Biochemist: The target is a bacterial ATP-binding protein, with this sequence: MNGGKISFEFRSSLSELDKLHQNLEELGKSLGMSKKTIFQINLAIEEVLSNIILYGYTDKAEHWIKITIWDQNRTLNIRIEDDGIPFNPVEAKVPDLECSLEERQIGGLGCHIMKSLMDDIVYKRLGNKNVLTMKKTIEDT

The starting minibinder is: MKKRLELLKEKILRLFRSIVNFLKETGFLSEEEAEYYFEILDILEKTKPEDLVEAFEELYEELSKTKILKIALFILKKRIDEFKKEVEKQ

Predicted complex (target, then binder):
């Protein structure tokens, strides 16, 4: 049960999200995740993907989004890579909210919403790719 | 612009459906209550984006009364506000 690694590749189309959700439901059930945890992970992933699709591409070219999900020590790791412009998909305008650690932009205001869904979120721009990594502790039902 | 508005509409509807389904599967909504919301969402899916703002706001207000899935509701509200601004640019 422990250690499945799955990858999804999308061409920046919302029509492909249904397959992602189906596979994530299957993965979550196989890992013993609660319905709430599966919902939270789906919500976080869809928010990120939607932001990349809606705001991360400035041309008409077809772009890649790659999602890699793996379980390590009861922590689900999710990596989302895209080849769009430099764009942090978790940064959102969150009125009057501040992260408790500091107000760094990459994890500051935008991470507050996502920290309600995920335990850790890191964004990096590496070469021509945006790389977002999220972590969620897997809790039993 | 028109493509962006349709994408925002689709994102909002997908989030509405996800919330209703969660409430049904956890027993907070009965099957009949969930079907009522799904029927509304089916109608809204066929409705032009520029005619959807009030319906989205009303449906959000109904679902927000449950106070379940607060972060999903916050995201939903934020996307509806974004959609409203995009419609106003028409």
């Amino acid at each position: 049960m422990n250690g499945g690694k799955i990858s999804f590749e999308f061409r920046s189309s919302l029509s492909e999200l249904d397959k992602l959700h189906q596979n994530l439901e299957e993965l979550g059930k196989s890992l013993g995740m609660s319905k709430k945890t599966i919902f939270q992970i789906n919500l976080a992933i869809e928010e990120v993907l939607s932001n990349i699709i809606l705001y991360g591409y400035t041309d008409k070219a077809e772009h890649w989004i790659k999602i890699t999900i793996w379980d390590q020590n009861r922590t689900l790791n999710i990596r989302i890579e895209d080849d769009g412009i430099p764009f942090n998909p978790v940064e959102a305008k969150v009125p009057d909210l501040e992260c408790s650690l500091e107000e760094r932009q990459i994890g500051g205001l935008g991470c507050h919403i996502m920290k309600s869904l995920m335990d850790d979120i890191v964004y990096k721009r590496l070469g021509n790719k945006n790389v977002l990594t999220m972590k969620k502790t897997i809790e039993d039902t | 612009m028109k493509k962006r508005l349709e994408l925002l509409k689709e994102k909002i509807l997908r989030l509405f459906r996800s919330i209703v389904n969660f409430l049904k599967e956890t027993g907070f909504l009965s099957e009949e209550e969930a079907e009522y919301y799904f029927e509304i969402l089916d109608i809204l899916e066929k409705t032009k984006p520029e005619d959807l703002v009030e319906a989205f706001e009303e449906l959000y207000e109904e679902l927000s009364k449950t106070k379940i899935l607060k972060i999903a509701l916050f995201i939903l509200k934020k996307r509806i506000d974004e959609f409203k601004k995009e419609v106003e640019k028409q």

Structural biologist: All the structures and binding changes here are computed predictions, not experimental observations.

Biochemist: What does R4→V/E82→L do to the binder?

Structural biologist: It is predicted to be very harmful. In the starting design, R4 and E82 both hydrogen-bond to target Y55, which valine and leucine side chains cannot do. That loss may matter, but the variant has no reliable modelled placement.

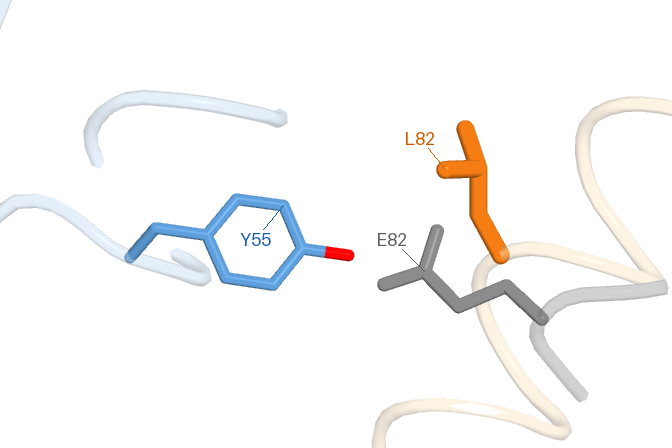
E82→L beside target Y55, overlaid on the earlier pose, with the old side chain gray, the new one orange and the target blue. In every panel, a dashed line is a polar contact in that particular model; the text follows the consensus of the predictions, so the two can differ.

Biochemist: And R14→A/L69→Q?

Structural biologist: This too is predicted to be very harmful, leaving the binding position uncertain. Binder R14 forms salt bridges with target D18 and E46, while L69 rests against target F39. Alanine removes the charge and glutamine makes a hydrophobic contact polar, so either could be responsible.

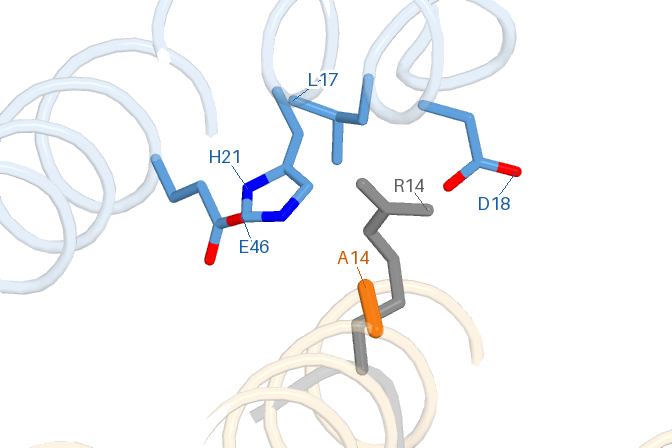
R14→A with target L17, D18, H21 and E46.

Biochemist: What about L8→W/R14→I?

Structural biologist: The prediction is again very harmful, with no dependable docking. Binder L8 only grazes target L54, so tryptophan's fit is unclear. Isoleucine, like alanine, cannot pair with the target's acids, which suggests that position 14 needs its positive charge.

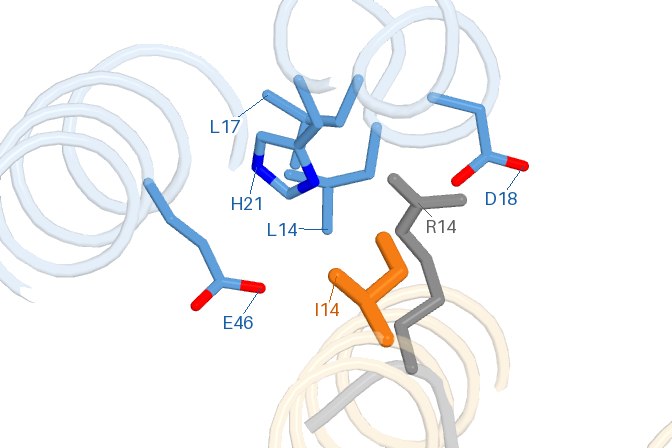
R14→I with target L14, L17, D18, H21 and E46.

Biochemist: How does L69→E/K85→I fare?

Structural biologist: It is predicted to be helpful and becomes the best design so far. In the binder's loop, E69 trades contact with target F39 for a salt bridge to K36 and a hydrogen bond to Q40, while neighboring binder I68 takes over against F39. I85 just brushes target I106. The polar pairing is a plausible cause, though the replacements aren't separated.

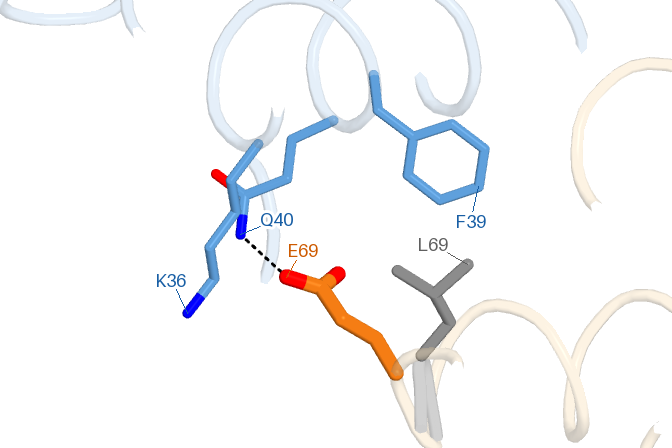
L69→E with target K36, F39 and Q40.

Biochemist: Building on that, F22→I/A72→F?

Structural biologist: That pair is predicted to be very harmful. Binder position 22 keeps target F39 but loses K35 and K36. The much larger F72, on helix 4, reaches target L43 as well as F39, and the binder shifts. Perhaps the ring crowds a space that suits alanine.

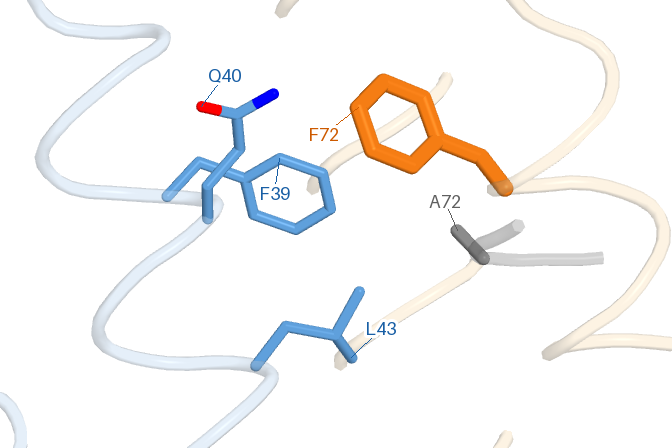
A72→F with target F39, Q40 and L43.

Biochemist: What happens with I71→E/I75→M?

Structural biologist: It comes out as harmful in the prediction. E71 adds a hydrogen bond to target S116 but puts a charge beside hydrophobic I113 and L117. M75 keeps isoleucine's partners, and binder E69 loses its salt bridge. The contacts don't single out a cause.

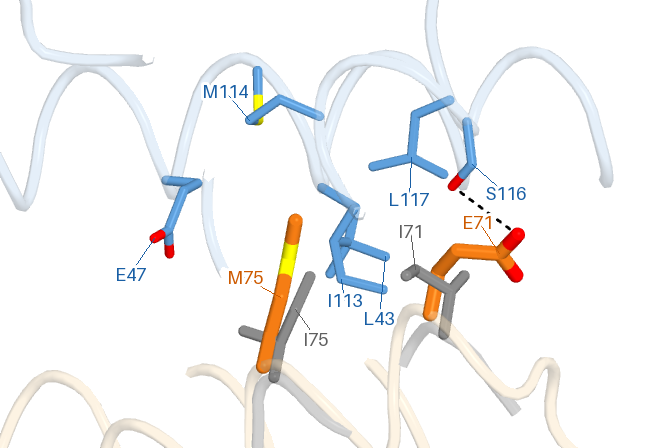
I71→E/I75→M with target L43, E47, I113, S116 and L117.

Biochemist: And F74→Y/I75→M?

Structural biologist: Also predicted to be harmful. Y74 loses target L109, and M75 this time loses target I113. Helix 4 seems to sit less snugly against these hydrophobic residues.

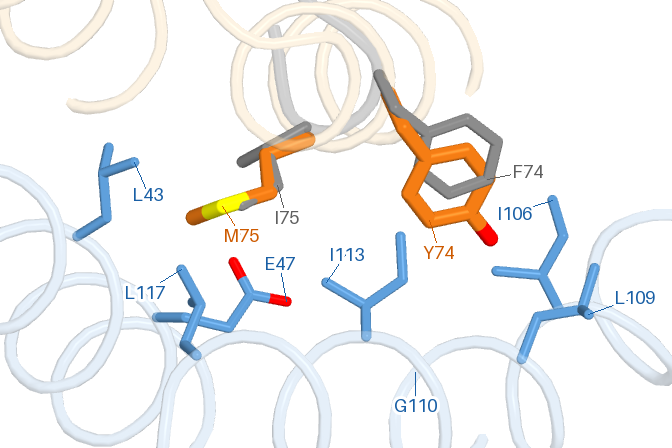
F74→Y/I75→M with target L43, E47, L109 and I113.

Biochemist: What does F22→V/K78→T give?

Structural biologist: A change predicted to be harmful. V22, like isoleucine earlier, reaches target F39 but not K35 or K36. T78 touches target L109, giving up lysine's salt bridge to E47 and contact with I106. Both shorter side chains lose partners, so either may contribute.

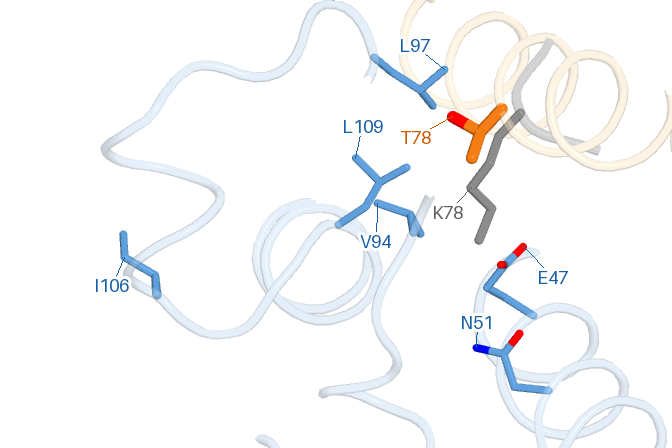
K78→T with target E47, I106 and L109.

Biochemist: How about R4→G/E10→D?

Structural biologist: These are predicted to be harmful together. Glycine loses arginine's contact with target Y55 and its hydrogen bond to the L54 backbone. D10 hardly reaches target L14 and no longer bonds to the S15 backbone. Both replacements also tend to destabilize helices, which may weaken helix 1.

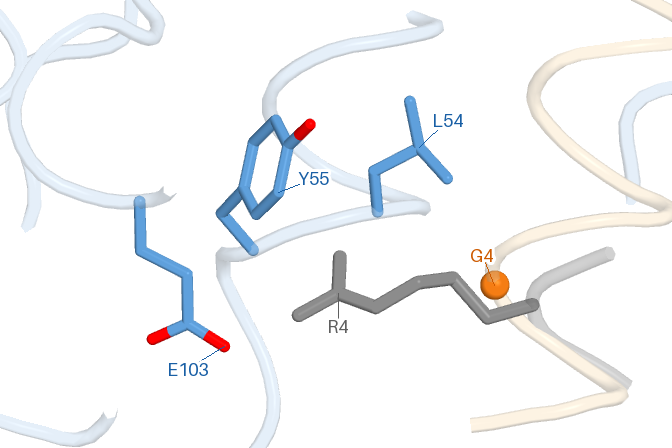
R4→G with target L54, Y55 and E103.

Biochemist: And I75→V/K78→L?

Structural biologist: That is predicted to be harmless, but no gain, so it isn't kept. V75 loses target L43 but retains E47 and I113. L78 exchanges the salt bridge to target E47 for contact with L109. That bridge therefore looks dispensable, casting more suspicion on F22→V in the earlier pair.

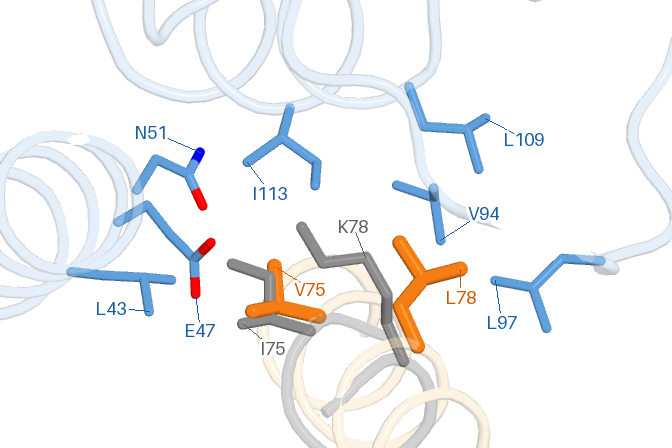
I75→V/K78→L with target L43, E47, L109 and I113.

Biochemist: What comes of S18→M/F74→M?

Structural biologist: The pair is predicted to be helpful, giving a new best design so far. Binder S18 scarcely meets target F39, whereas methionine extends from helix 1 to target N42, L43 and E46. M74 gives up target L109 and I113 and only skims H112. I infer that filling the space at 18 outweighs that loss, though neither replacement appears alone.

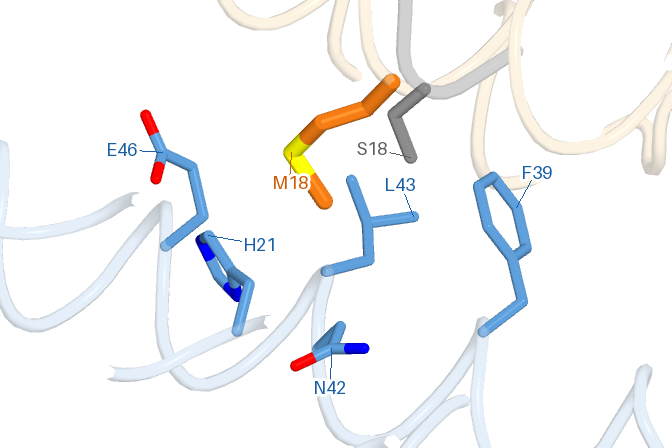
S18→M with target F39, N42, L43 and E46.

Biochemist: From there, R14→E/I71→Q?

Structural biologist: It is predicted to be harmful. Binder E14 loses the salt bridges to target D18 and E46 and sets a negative charge near D18. Q71 stays against target I113 and L117 and hydrogen-bonds to S116. Charge reversal is the likelier cause, consistent with the other replacements of R14.

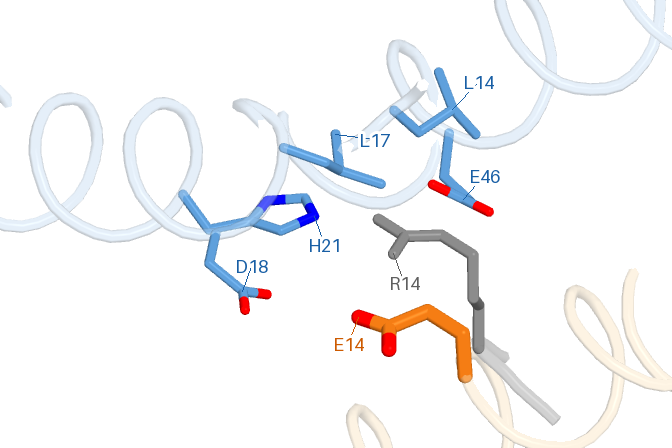
R14→E with target L14, L17, D18 and E46.

Biochemist: What about F22→Y/E69→Y?

Structural biologist: The predicted effect is neutral, and the best design so far stands. Y22 keeps target F39 but loses K35. Y69 lies against target K36 and F39, without glutamate's salt bridge or hydrogen bond. Aromatic contact may compensate for the lost polar pairing.

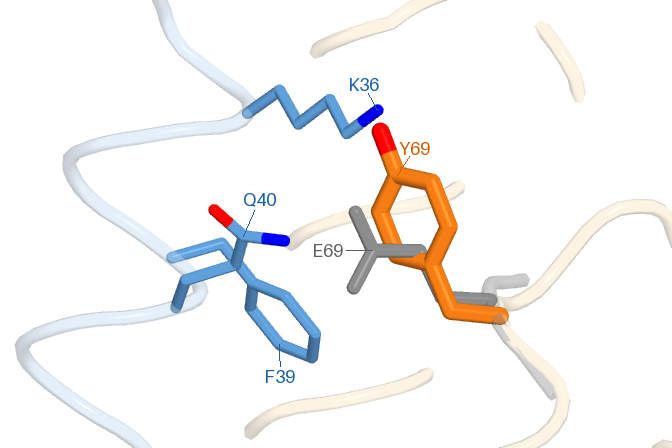
E69→Y with target K36, F39 and Q40.

Biochemist: And F22→W/I75→L?

Structural biologist: This variant is predicted to be harmful. W22 keeps target F39 and hydrogen-bonds to the K35 backbone, while L75 loses target I113. Since valine is tolerated at 75 but variants with leucine or methionine fare worse, branching near the backbone may suit this site. Tryptophan's bulk could also contribute.

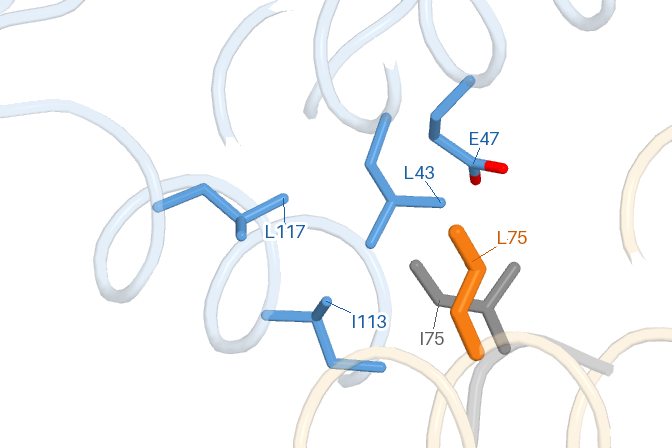
I75→L with target L43, E47, I113 and L117.

Biochemist: How does L8→I/E10→V turn out?

Structural biologist: It is predicted to be helpful and is carried forward. The new residues make only glancing contacts, I8 with target Y55 and I106, and V10 with target L14. However, binder L7 and K11 now lie against Y55 in place of R4, and K11 hydrogen-bonds to target N51. The benefit may come indirectly, from how helix 1 settles.

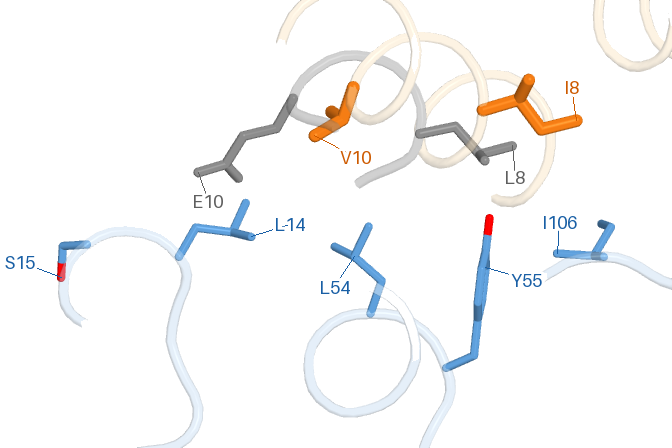
L8→I/E10→V with target L14, L54, Y55 and I106.

Biochemist: Then V10→E/E82→K?

Structural biologist: The prediction is strongly harmful. E10 regains target L14, while K82 loses a faint contact with target Q105. Binder L7 and K11 both leave target Y55, and K11 loses its salt bridge to E47. Earlier best designs accommodate E10, so K82 may add harm, perhaps by placing another positive charge near binder K78 and R79.

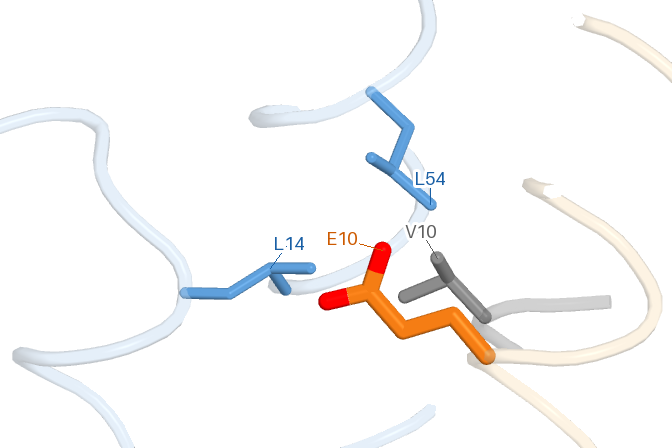
V10→E with target L14 and L54.

Biochemist: What about I71→E/K78→N?

Structural biologist: It is predicted to be harmless, without improving enough to be kept. E71 retains target I113, S116 and L117 and adds a hydrogen bond to S116, while N78 loses target L109. Glutamate's tolerance here points toward M75 in the earlier I71→E/I75→M variant, although the backgrounds differ.

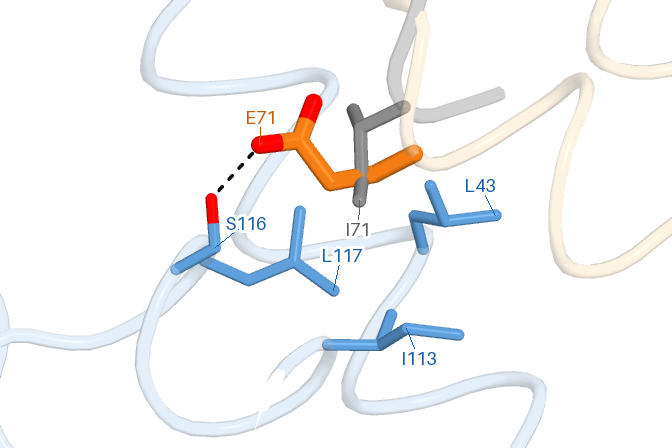
I71→E with target L43, I113, S116 and L117.

Biochemist: And K3→R/K78→N?

Structural biologist: Its predicted effect is neutral, so it isn't adopted. Neither lysine nor arginine at binder position 3 engages the target consistently, and N78 only brushes target L109. Binder K11 loses its bridge to target E47 here too, so that loss alone seems insufficient to explain the harm from V10→E/E82→K.

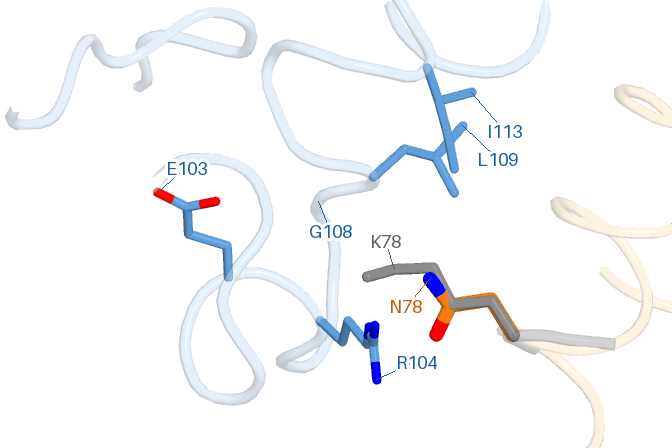
K78→N with target G108, L109 and I113.

Biochemist: Which design is best overall?

Structural biologist: The one carrying L8→I/E10→V/S18→M/L69→E/F74→M/K85→I. It is predicted to bind far better than the start, with a confidently modelled interface. Its sequence is: MKKRLELIKVKILRLFRMIVNFLKETGFLSEEEAEYYFEILDILEKTKPEDLVEAFEELYEELSKTKIEKIALMILKKRIDEFKIEVEKQ

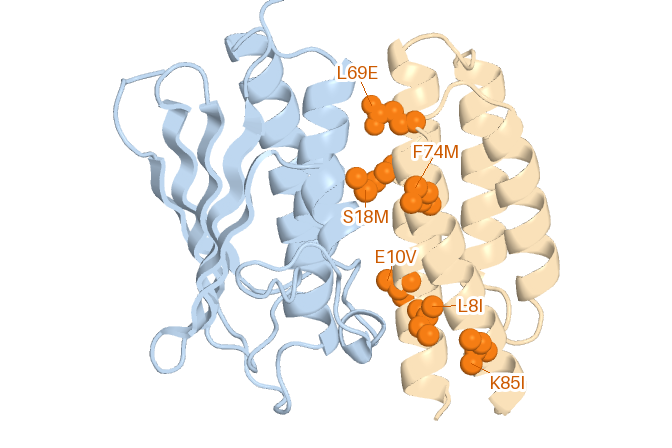
The final complex, with the target pale blue, the binder pale orange and side chains that differ from the start as orange spheres.

Biochemist: So what does this target want from a binder?

Structural biologist: The predictions favor positive charges facing its acids: binder R14 against target D18 and E46, and binder K11 and R79 against target E47. They also favor hydrophobic cover, with binder L7 against target L54 and Y55, a long M18 reaching target L43, and binder F22, I68 and a small A72 around target F39. At binder position 75, isoleucine or valine suits target I113.

There is more latitude at 69, where glutamate or tyrosine meets target K36, and at 71 and 78, which can accept polar residues. Avoid removing or reversing the charge at 14, putting valine, isoleucine or tryptophan at 22, a large ring at 72, or leucine or methionine at 75, and be wary of replacing R4 or E82. Because every variant pairs its replacements, these preferences for individual positions remain inferences.